# Fitting a Minibinder to Ribosomal Protein bS6

How does a small protein grip a surface where oily side chains lie among charged ones? Covering nonpolar groups is generally favorable, but taking water away from a charge costs energy unless a suitable partner replaces it. The strands and loops of small ribosomal subunit protein bS6, from an unclassified Chloroflexota bacterium, pose this problem.

The target sequence: MRDYEMMYILSPELGDENYPASVERINSLITRLGGELGEINQTSPWGKRRLAYPIGKFNDGYYVVTTLKLDPGQTGELERSLRLNEEVLRHLLVSQEKD

The starting binder, 94 residues long: QPRLRFRVAFSAEFEGIAYNVFVYRDLRAGRDHVLIDSPYALTIISVPGGRSIEDVTADELFSGRVRSSSGHRLSRETLRFIHREALRRLRAQQ

This is the structural model for those sequences.
């Protein structure tokens, strides 16, 4: 298990009431892959923000930053699942390194 | 236990390109990160040496560890601009 940080932007079509459910579906994916969730930062200053540039037809998005532990062998499946998730406009998964 | 501490977020434009920038500290790793959302990529730059963004030069930040969603690299000039803007906003909080 290694430490990761994941940043993702969710579609504004979800709306303020429904985007937490999308976050929970992504959290469940992580735990289903044997991962351990850390902090999930989905409210101000994260959360709904105007995009600096449009992504397709969207001018807003929900920014989420999550820390997690995951087997490096499972990162490929996590990234594939996020690429296929139409609610996820962008994502970046990074390993956390110590200096 | 707490892991990430938000420091500053802002939008800024340089040479016609708009950026959303987030500076936050990873308290466990003891370093700042800069999340930069641009039309080309979602990019994270880790400040080297367990230091804060105000304690490094733009060149040191440019030489930091960069992870990007698309392989697009920010130019040195763009990063120098973002670094200066982040410092200005952090100073305004004091």
């Amino acid at each position: 298990m290694r430490d990761y940080e994941m940043m993702y932007i969710l579609s504004p079509e979800l709306g303020d009431e429904n985007y937490p459910a999308s976050v929970e579906r992504i959290n469940s994916l992580i735990t289903r892959l044997g991962g351990e969730l850390g902090e999930i930062n989905q409210t101000s200053p994260w959360g709904k923000r105007r995009l600096a540039y449009p992504i397709g037809k969207f001018n807003d998005g929900y920014y989420v930053v999550t820390t997690l532990k995951l087997d490096p062998g499972q990162t490929g499946e996590l990234e594939r699942s996020l690429r296929l998730n139409e609610e996820v406009l962008r994502h970046l998964l990074v390993s956390q390194e110590k200096d | 236990q707490p892991r990430l501490r938000f420091r500053v977020a802002f939008s800024a434009e340089f040479e016609g390109i708009a950026y959303n920038v987030f500076v936050y500290r990873d308290l466990r790793a003891g370093r700042d990160h800069v999340l930069i959302d641009s039309p080309y990529a979602l990019t994270i730059i880790s400040v080297p040496g367990g230091r804060s963004i105000e304690d490094v030069t733009a060149d040191e930040l440019f030489s930091g560890r960069v992870r990007s969603s698309s392989g697009h690299r920010l130019s040195r000039e763009t990063l120098r601009f973002i670094h200066r803007e982040a410092l200005r906003r952090l100073r305004a909080q004091q």

Every structure and every effect on binding here is a computed judgment, with nothing measured. Each step edits the current lead, the best design so far.

## Step 1: Gln1 to Ser and Asp26 to Glu

The binder's Gln1 grazes target Glu39. Asp26, on binder strand 2, hydrogen-bonds to target Gln96 and lies near the like-charged Glu5. How does the variant compare with the current lead?

Its predicted affinity falls short. Ser1 brushes target Lys69, and Glu26 rests against Gln96 without the hydrogen bond. That loss may matter, though either edit could be responsible. Both are dropped.

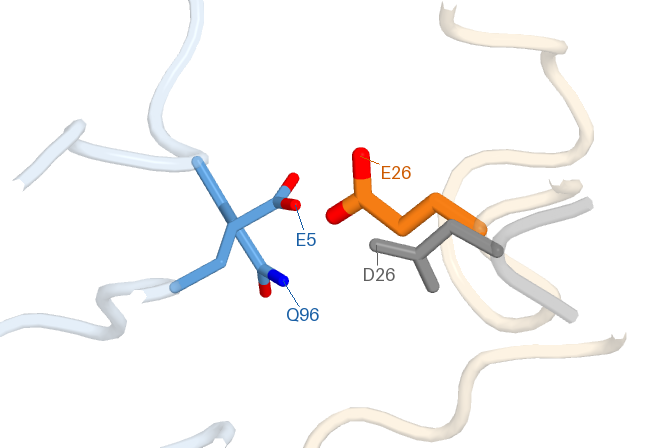
Asp26 to Glu, with the old side chain gray, the new one orange, and target Glu5 and Gln96 blue. The close-ups each come from a single predicted structure, whose polar contacts are dashed; some don't hold up in repeat predictions, and the text doesn't count them.

## Step 2: Ile44 to Val

Ile44, on binder strand 4, sits against target Met7, Leu92 and Val94. How would you rate trimming it by one carbon?

Neutral, by prediction, so isoleucine stays. Valine loses Val94 but keeps the other two partners, which apparently suffice.

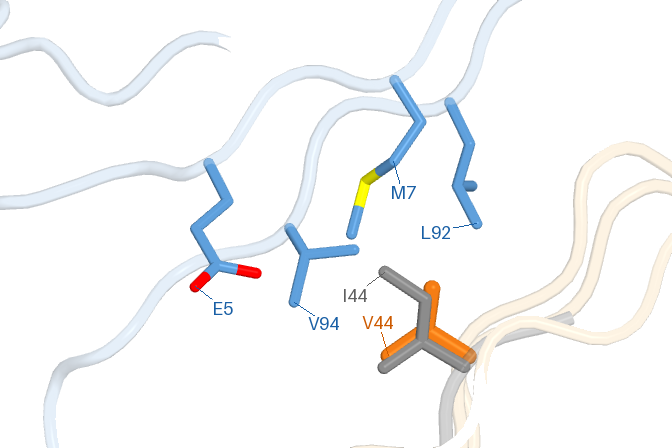
Ile44 to Val beside target Glu5, Met7, Leu92 and Val94.

## Step 3: Arg28 to Glu

Arg28, in a binder loop, forms a salt bridge with target Asp3 but also approaches the positive Lys69. What happens when its charge is reversed?

Predicted binding stays put, as does the current lead. Glu28 now has Asp3 as a like-charged neighbor, suggesting that these charge pairings count for little overall.

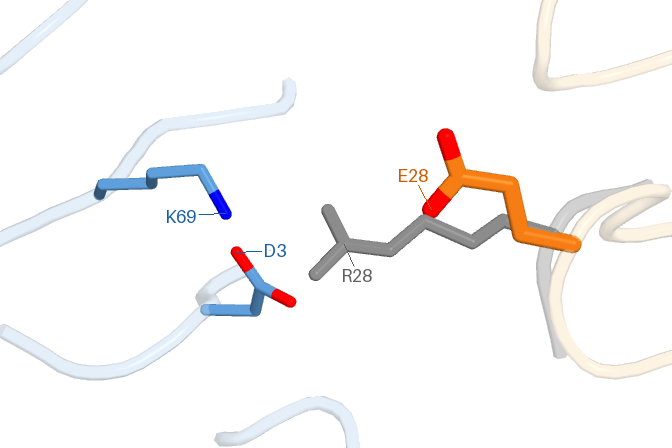
Arg28 to Glu with target Asp3 and Lys69.

## Step 4: Phe6 to Leu and Tyr24 to Leu

Phe6, on binder strand 1, rests on target Pro45. Tyr24, on strand 2, lies against target Trp46 and Glu5, hydrogen-bonding to the latter. Do two leucines make a stronger or weaker binder?

Much weaker, in the prediction, and neither is kept. Leu6 touches Pro45 and Trp46, while Leu24 retains only Trp46. The binder's Asn20 also loses its hydrogen bond to the target backbone. Leucine has neither a flat ring nor a hydroxyl, a plausible cause, but we cannot divide the blame between the positions.

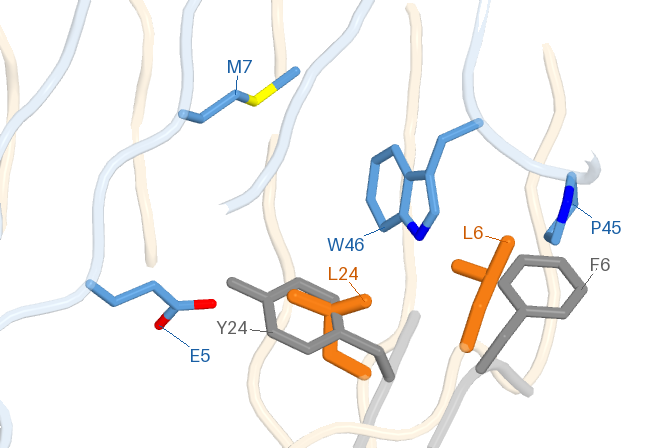
Phe6 to Leu and Tyr24 to Leu among target Glu5, Met7, Pro45 and Trp46.

## Step 5: Ala18 to Ser

Ala18, on binder strand 2, touches target Ala52. Does adding a hydroxyl make the binder less effective?

No, it is modelled as about equally effective, and alanine stays. Serine is probably small enough to fit, since it still meets Ala52. Elsewhere, binder Arg28 parts from target Asp3, and binder Asp37 from target Tyr53, at no evident cost.

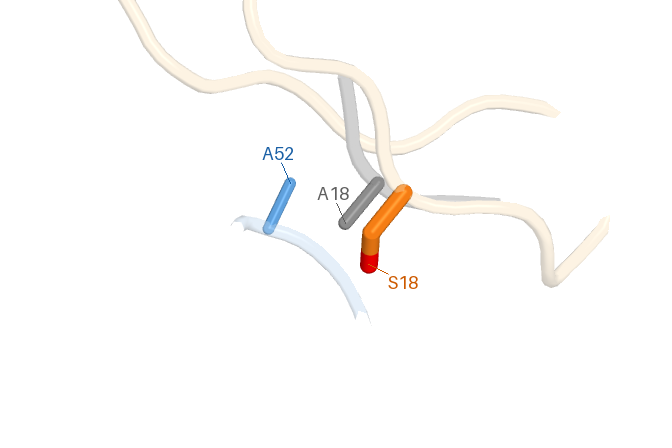
Ala18 to Ser next to target Ala52.

## Step 6: Phe22 to Met and Tyr24 to Lys

On binder strand 2, Phe22 nestles among target Trp46, Arg49 and Tyr63, while Tyr24 engages target Glu5 and Trp46. What is your verdict on this pair of edits?

Detrimental to predicted binding, so both are discarded. Met22 keeps the same neighbors, and Lys24 forms a salt bridge with Glu5 but leaves Trp46. Binder Arg3 and Ala29 gain contacts, while Leu4 loses its backbone hydrogen bond to target Glu39. Perhaps the gains cannot replace the packing of one or both rings.

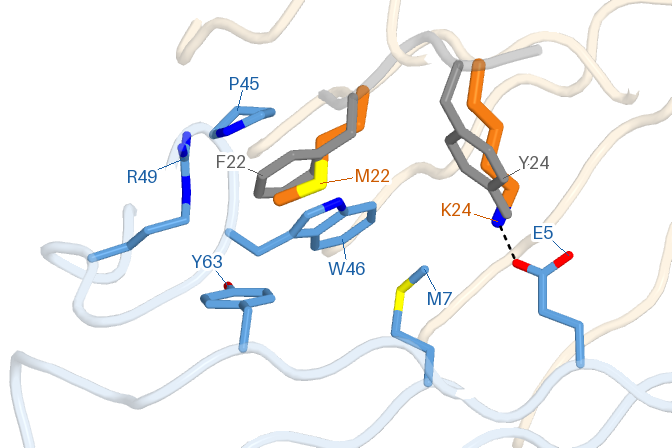
Phe22 to Met and Tyr24 to Lys with target Glu5, Trp46, Arg49 and Tyr63.

## Step 7: Arg67 to Gln

Arg67, on binder strand 5, leans on target Val94 and hydrogen-bonds to the backbone of Ser95. How does glutamine measure up?

It closely matches the current lead in computed affinity and is not adopted. Both interactions survive, so the positive charge seems dispensable.

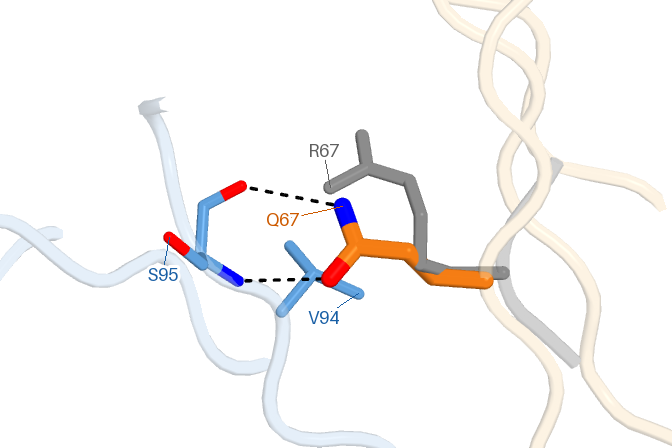
Arg67 to Gln beside target Val94 and Ser95.

## Step 8: Leu27 to Val and Pro39 to Arg

Both positions lie in binder loops. Leu27 has no lasting target contact, while Pro39 touches target Tyr53 and makes a backbone hydrogen bond to Arg90. How would you rate these edits?

Beneficial, by prediction, and both enter the current lead. Val27 still has no steady partner, Arg39 repeats proline's interactions, and binder Arg28 loses its salt bridge to target Asp3. These contacts do not explain the gain, and neither edit can claim it alone.

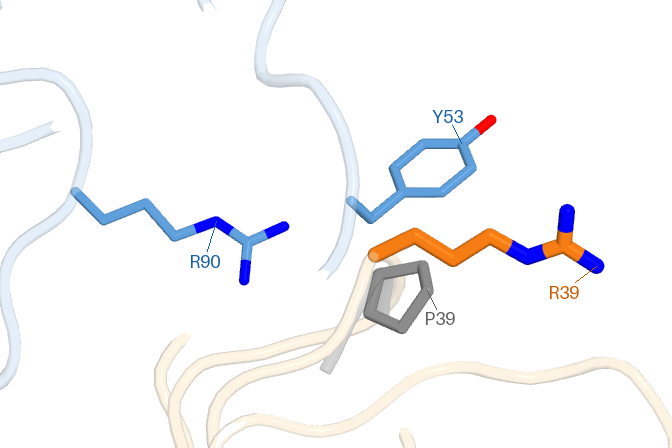
Pro39 to Arg with target Tyr53 and Arg90.

## Step 9: Phe6 to Gln

The ring of binder Phe6 lies against target Pro45. What happens to binding with an amide there?

It is predicted to fall sharply, so phenylalanine stays. Gln6 still reaches Pro45, and binder Arg65 gains a hydrogen bond to the target backbone. Aromatic rings stack well on proline, and losing that fit would explain this result while also agreeing with step 4.

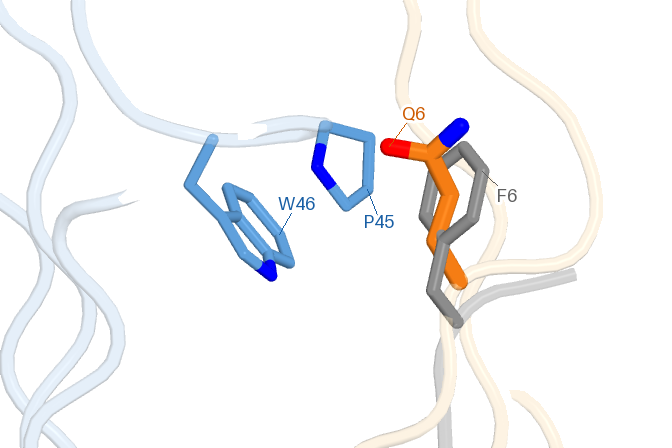
Phe6 to Gln near target Pro45 and Trp46.

## Step 10: Leu42 to Ile

Leu42, on binder strand 4, contacts target Met7, Arg90, His91 and Leu92. Does moving its branch strengthen or weaken binding?

Neither: expected binding is comparable, and leucine remains. Isoleucine keeps the same partners, which may be why losing contacts at binder Arg3, Leu35 and Ala41 is tolerated.

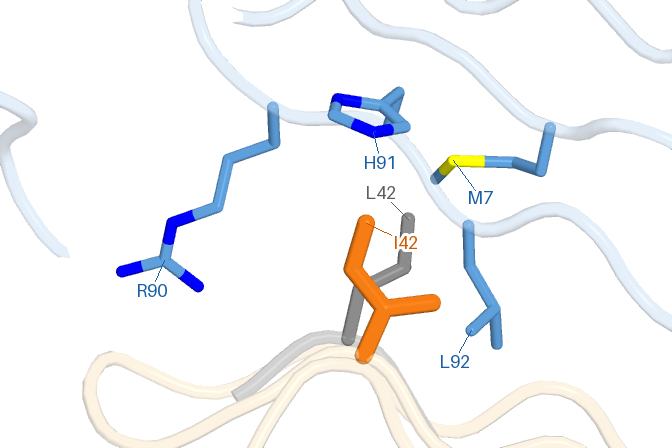
Leu42 to Ile among target Met7, Arg90, His91 and Leu92.

## Step 11: Arg3 to Tyr and Arg67 to Val

Arg3, in a binder loop, hydrogen-bonds to target Gln96 and, through its backbone, to Glu39. Binder Arg67 holds target Val94 and Ser95. Is the binder less effective after these edits?

Yes, according to the prediction, and both arginines stay. Tyr3 only skims Glu39, while Val67 meets target Leu92 and Val94 but cannot offer Ser95 a side-chain hydrogen bond. Lost bonds at either position could account for the decline.

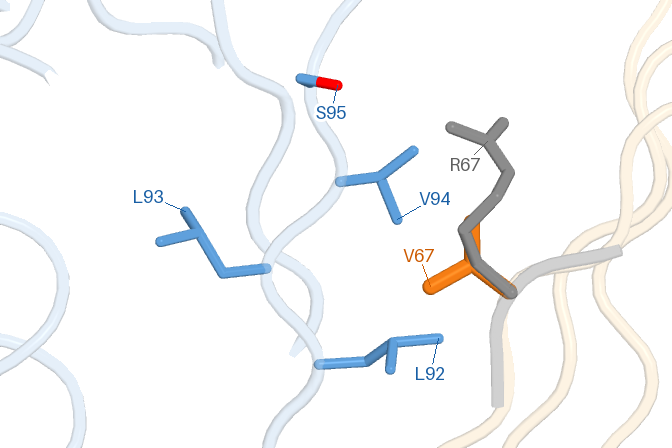
Arg67 to Val alongside target Leu92, Leu93, Val94 and Ser95.

## Step 12: Ile44 to Leu

Binder Ile44 covers the nonpolar patch of target Met7, Leu92 and Val94. What is the verdict on its isomer?

Beneficial for computed binding, so Leu44 joins the current lead. It touches Met7 and Val94 but gives up Leu92. Isoleucine and valine both branch next to the backbone, whereas leucine branches farther out and may fit the patch more comfortably.

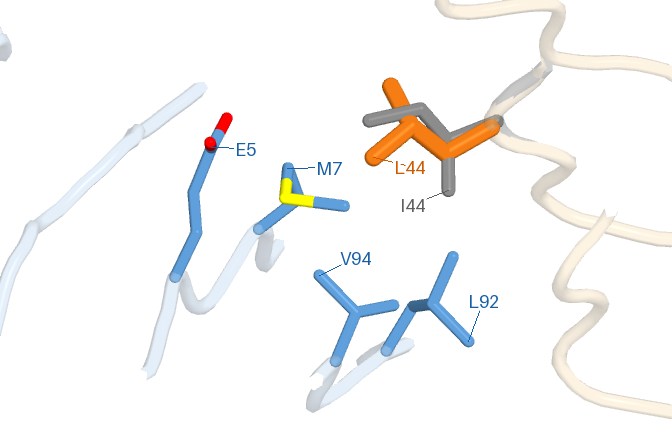
Ile44 to Leu beside target Glu5, Met7, Leu92 and Val94.

## Step 13: Phe6 to Ile and Leu44 to Pro

Binder Phe6 meets target Pro45, and Leu44 meets target Met7 and Val94. How does this variant compare with the current lead?

It falls short in predicted affinity and is set aside. Ile6 keeps Pro45 and Pro44 adds target Leu92, but binder Ser38 loses a backbone hydrogen bond to target Tyr53, among other shifts. The missing ring, proline's poor fit in a strand, or both may be responsible.

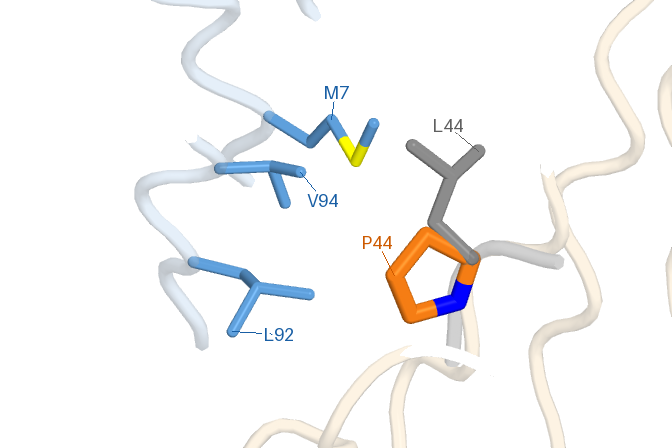
Leu44 to Pro with target Met7, Leu92 and Val94.

## Step 14: Ala18 to Ser

Binder Ala18 still rests against target Ala52. How would you rate serine in the updated design?

Neutral again, as modelled, and it is not kept. The Ala52 contact persists, suggesting that either small side chain serves.

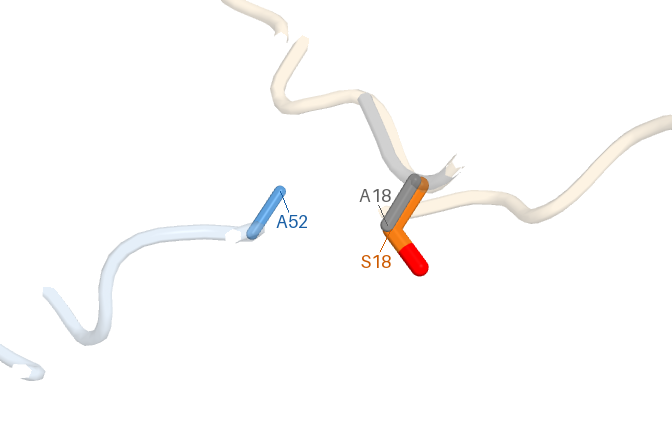
Ala18 to Ser beside target Ala52.

## Step 15: Asn20 to Glu

Asn20, on binder strand 2, touches target Ala52 and hydrogen-bonds to Tyr63 and the backbone of Arg50. What does an acid here do to binding?

Predicted binding holds about level, and asparagine stays. Glu20 trades those contacts for a salt bridge with target Arg49, while binder Asp26 approaches the like-charged target Glu5. Gains and losses may roughly cancel.

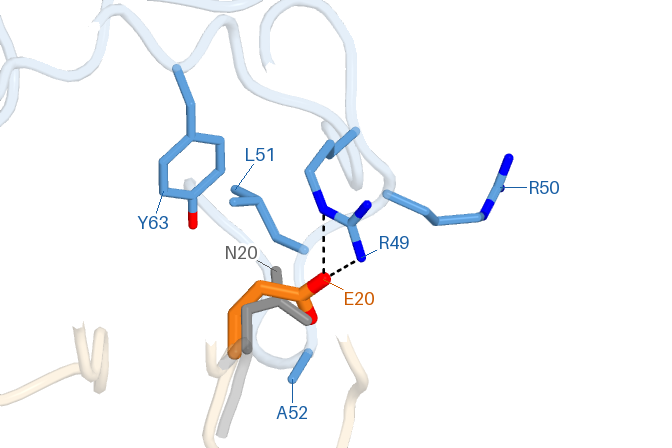
Asn20 to Glu near target Arg49, Arg50, Ala52 and Tyr63.

## Step 16: Arg65 to Glu

Arg65, on binder strand 5, lies against target Glu97 in a salt bridge. Does reversing its charge give a stronger or weaker binder?

Neither, by prediction, so the current lead stands. Glu65 has no lasting target contact, which suggests that the bridge contributes little, perhaps because water competes for both charges.

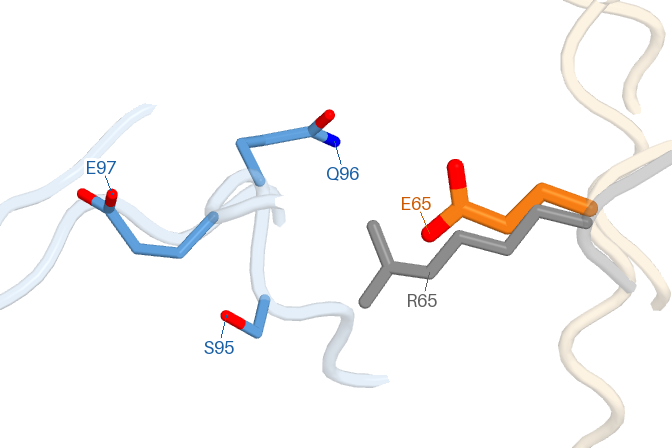
Arg65 to Glu with target Ser95, Gln96 and Glu97.

## What this target wants from a binder

The best design overall carries Leu27 to Val, Pro39 to Arg and Ile44 to Leu. It is predicted to bind better than the start, and its interface is modelled with confidence.

Its sequence: QPRLRFRVAFSAEFEGIAYNVFVYRDVRAGRDHVLIDSRYALTLISVPGGRSIEDVTADELFSGRVRSSSGHRLSRETLRFIHREALRRLRAQQ

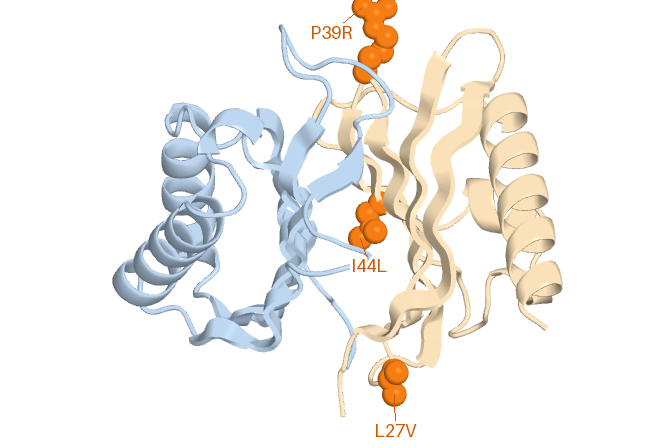
The final complex, with the target pale blue, the binder pale orange and the changed side chains as orange spheres.

The predictions favor an aromatic ring at binder position 6, against target Pro45. They also favor keeping binder Phe22 and Tyr24 around target Trp46, with the tyrosine bonding to Glu5, though that evidence comes from paired edits. The patch around target Met7 suits aliphatic side chains: leucine at binder position 44, and leucine or isoleucine at 42. Binder Val27 and Arg39 are supported only as a pair.

Around this core, the modelled interface keeps hydrogen bonds from binder Arg3 and from arginine or glutamine at 67. Binder Asp37 and the neighboring backbone engage target Tyr53 and Arg90, although Asp37 itself goes untested. Position 18 accepts alanine or serine, position 20 asparagine or glutamate, and the charges at 28 and 65 appear to matter little.

The predictions argue against removing the aromatic rings and, more tentatively, against proline at 44 or giving up the hydrogen bonds at 3 and 67 together.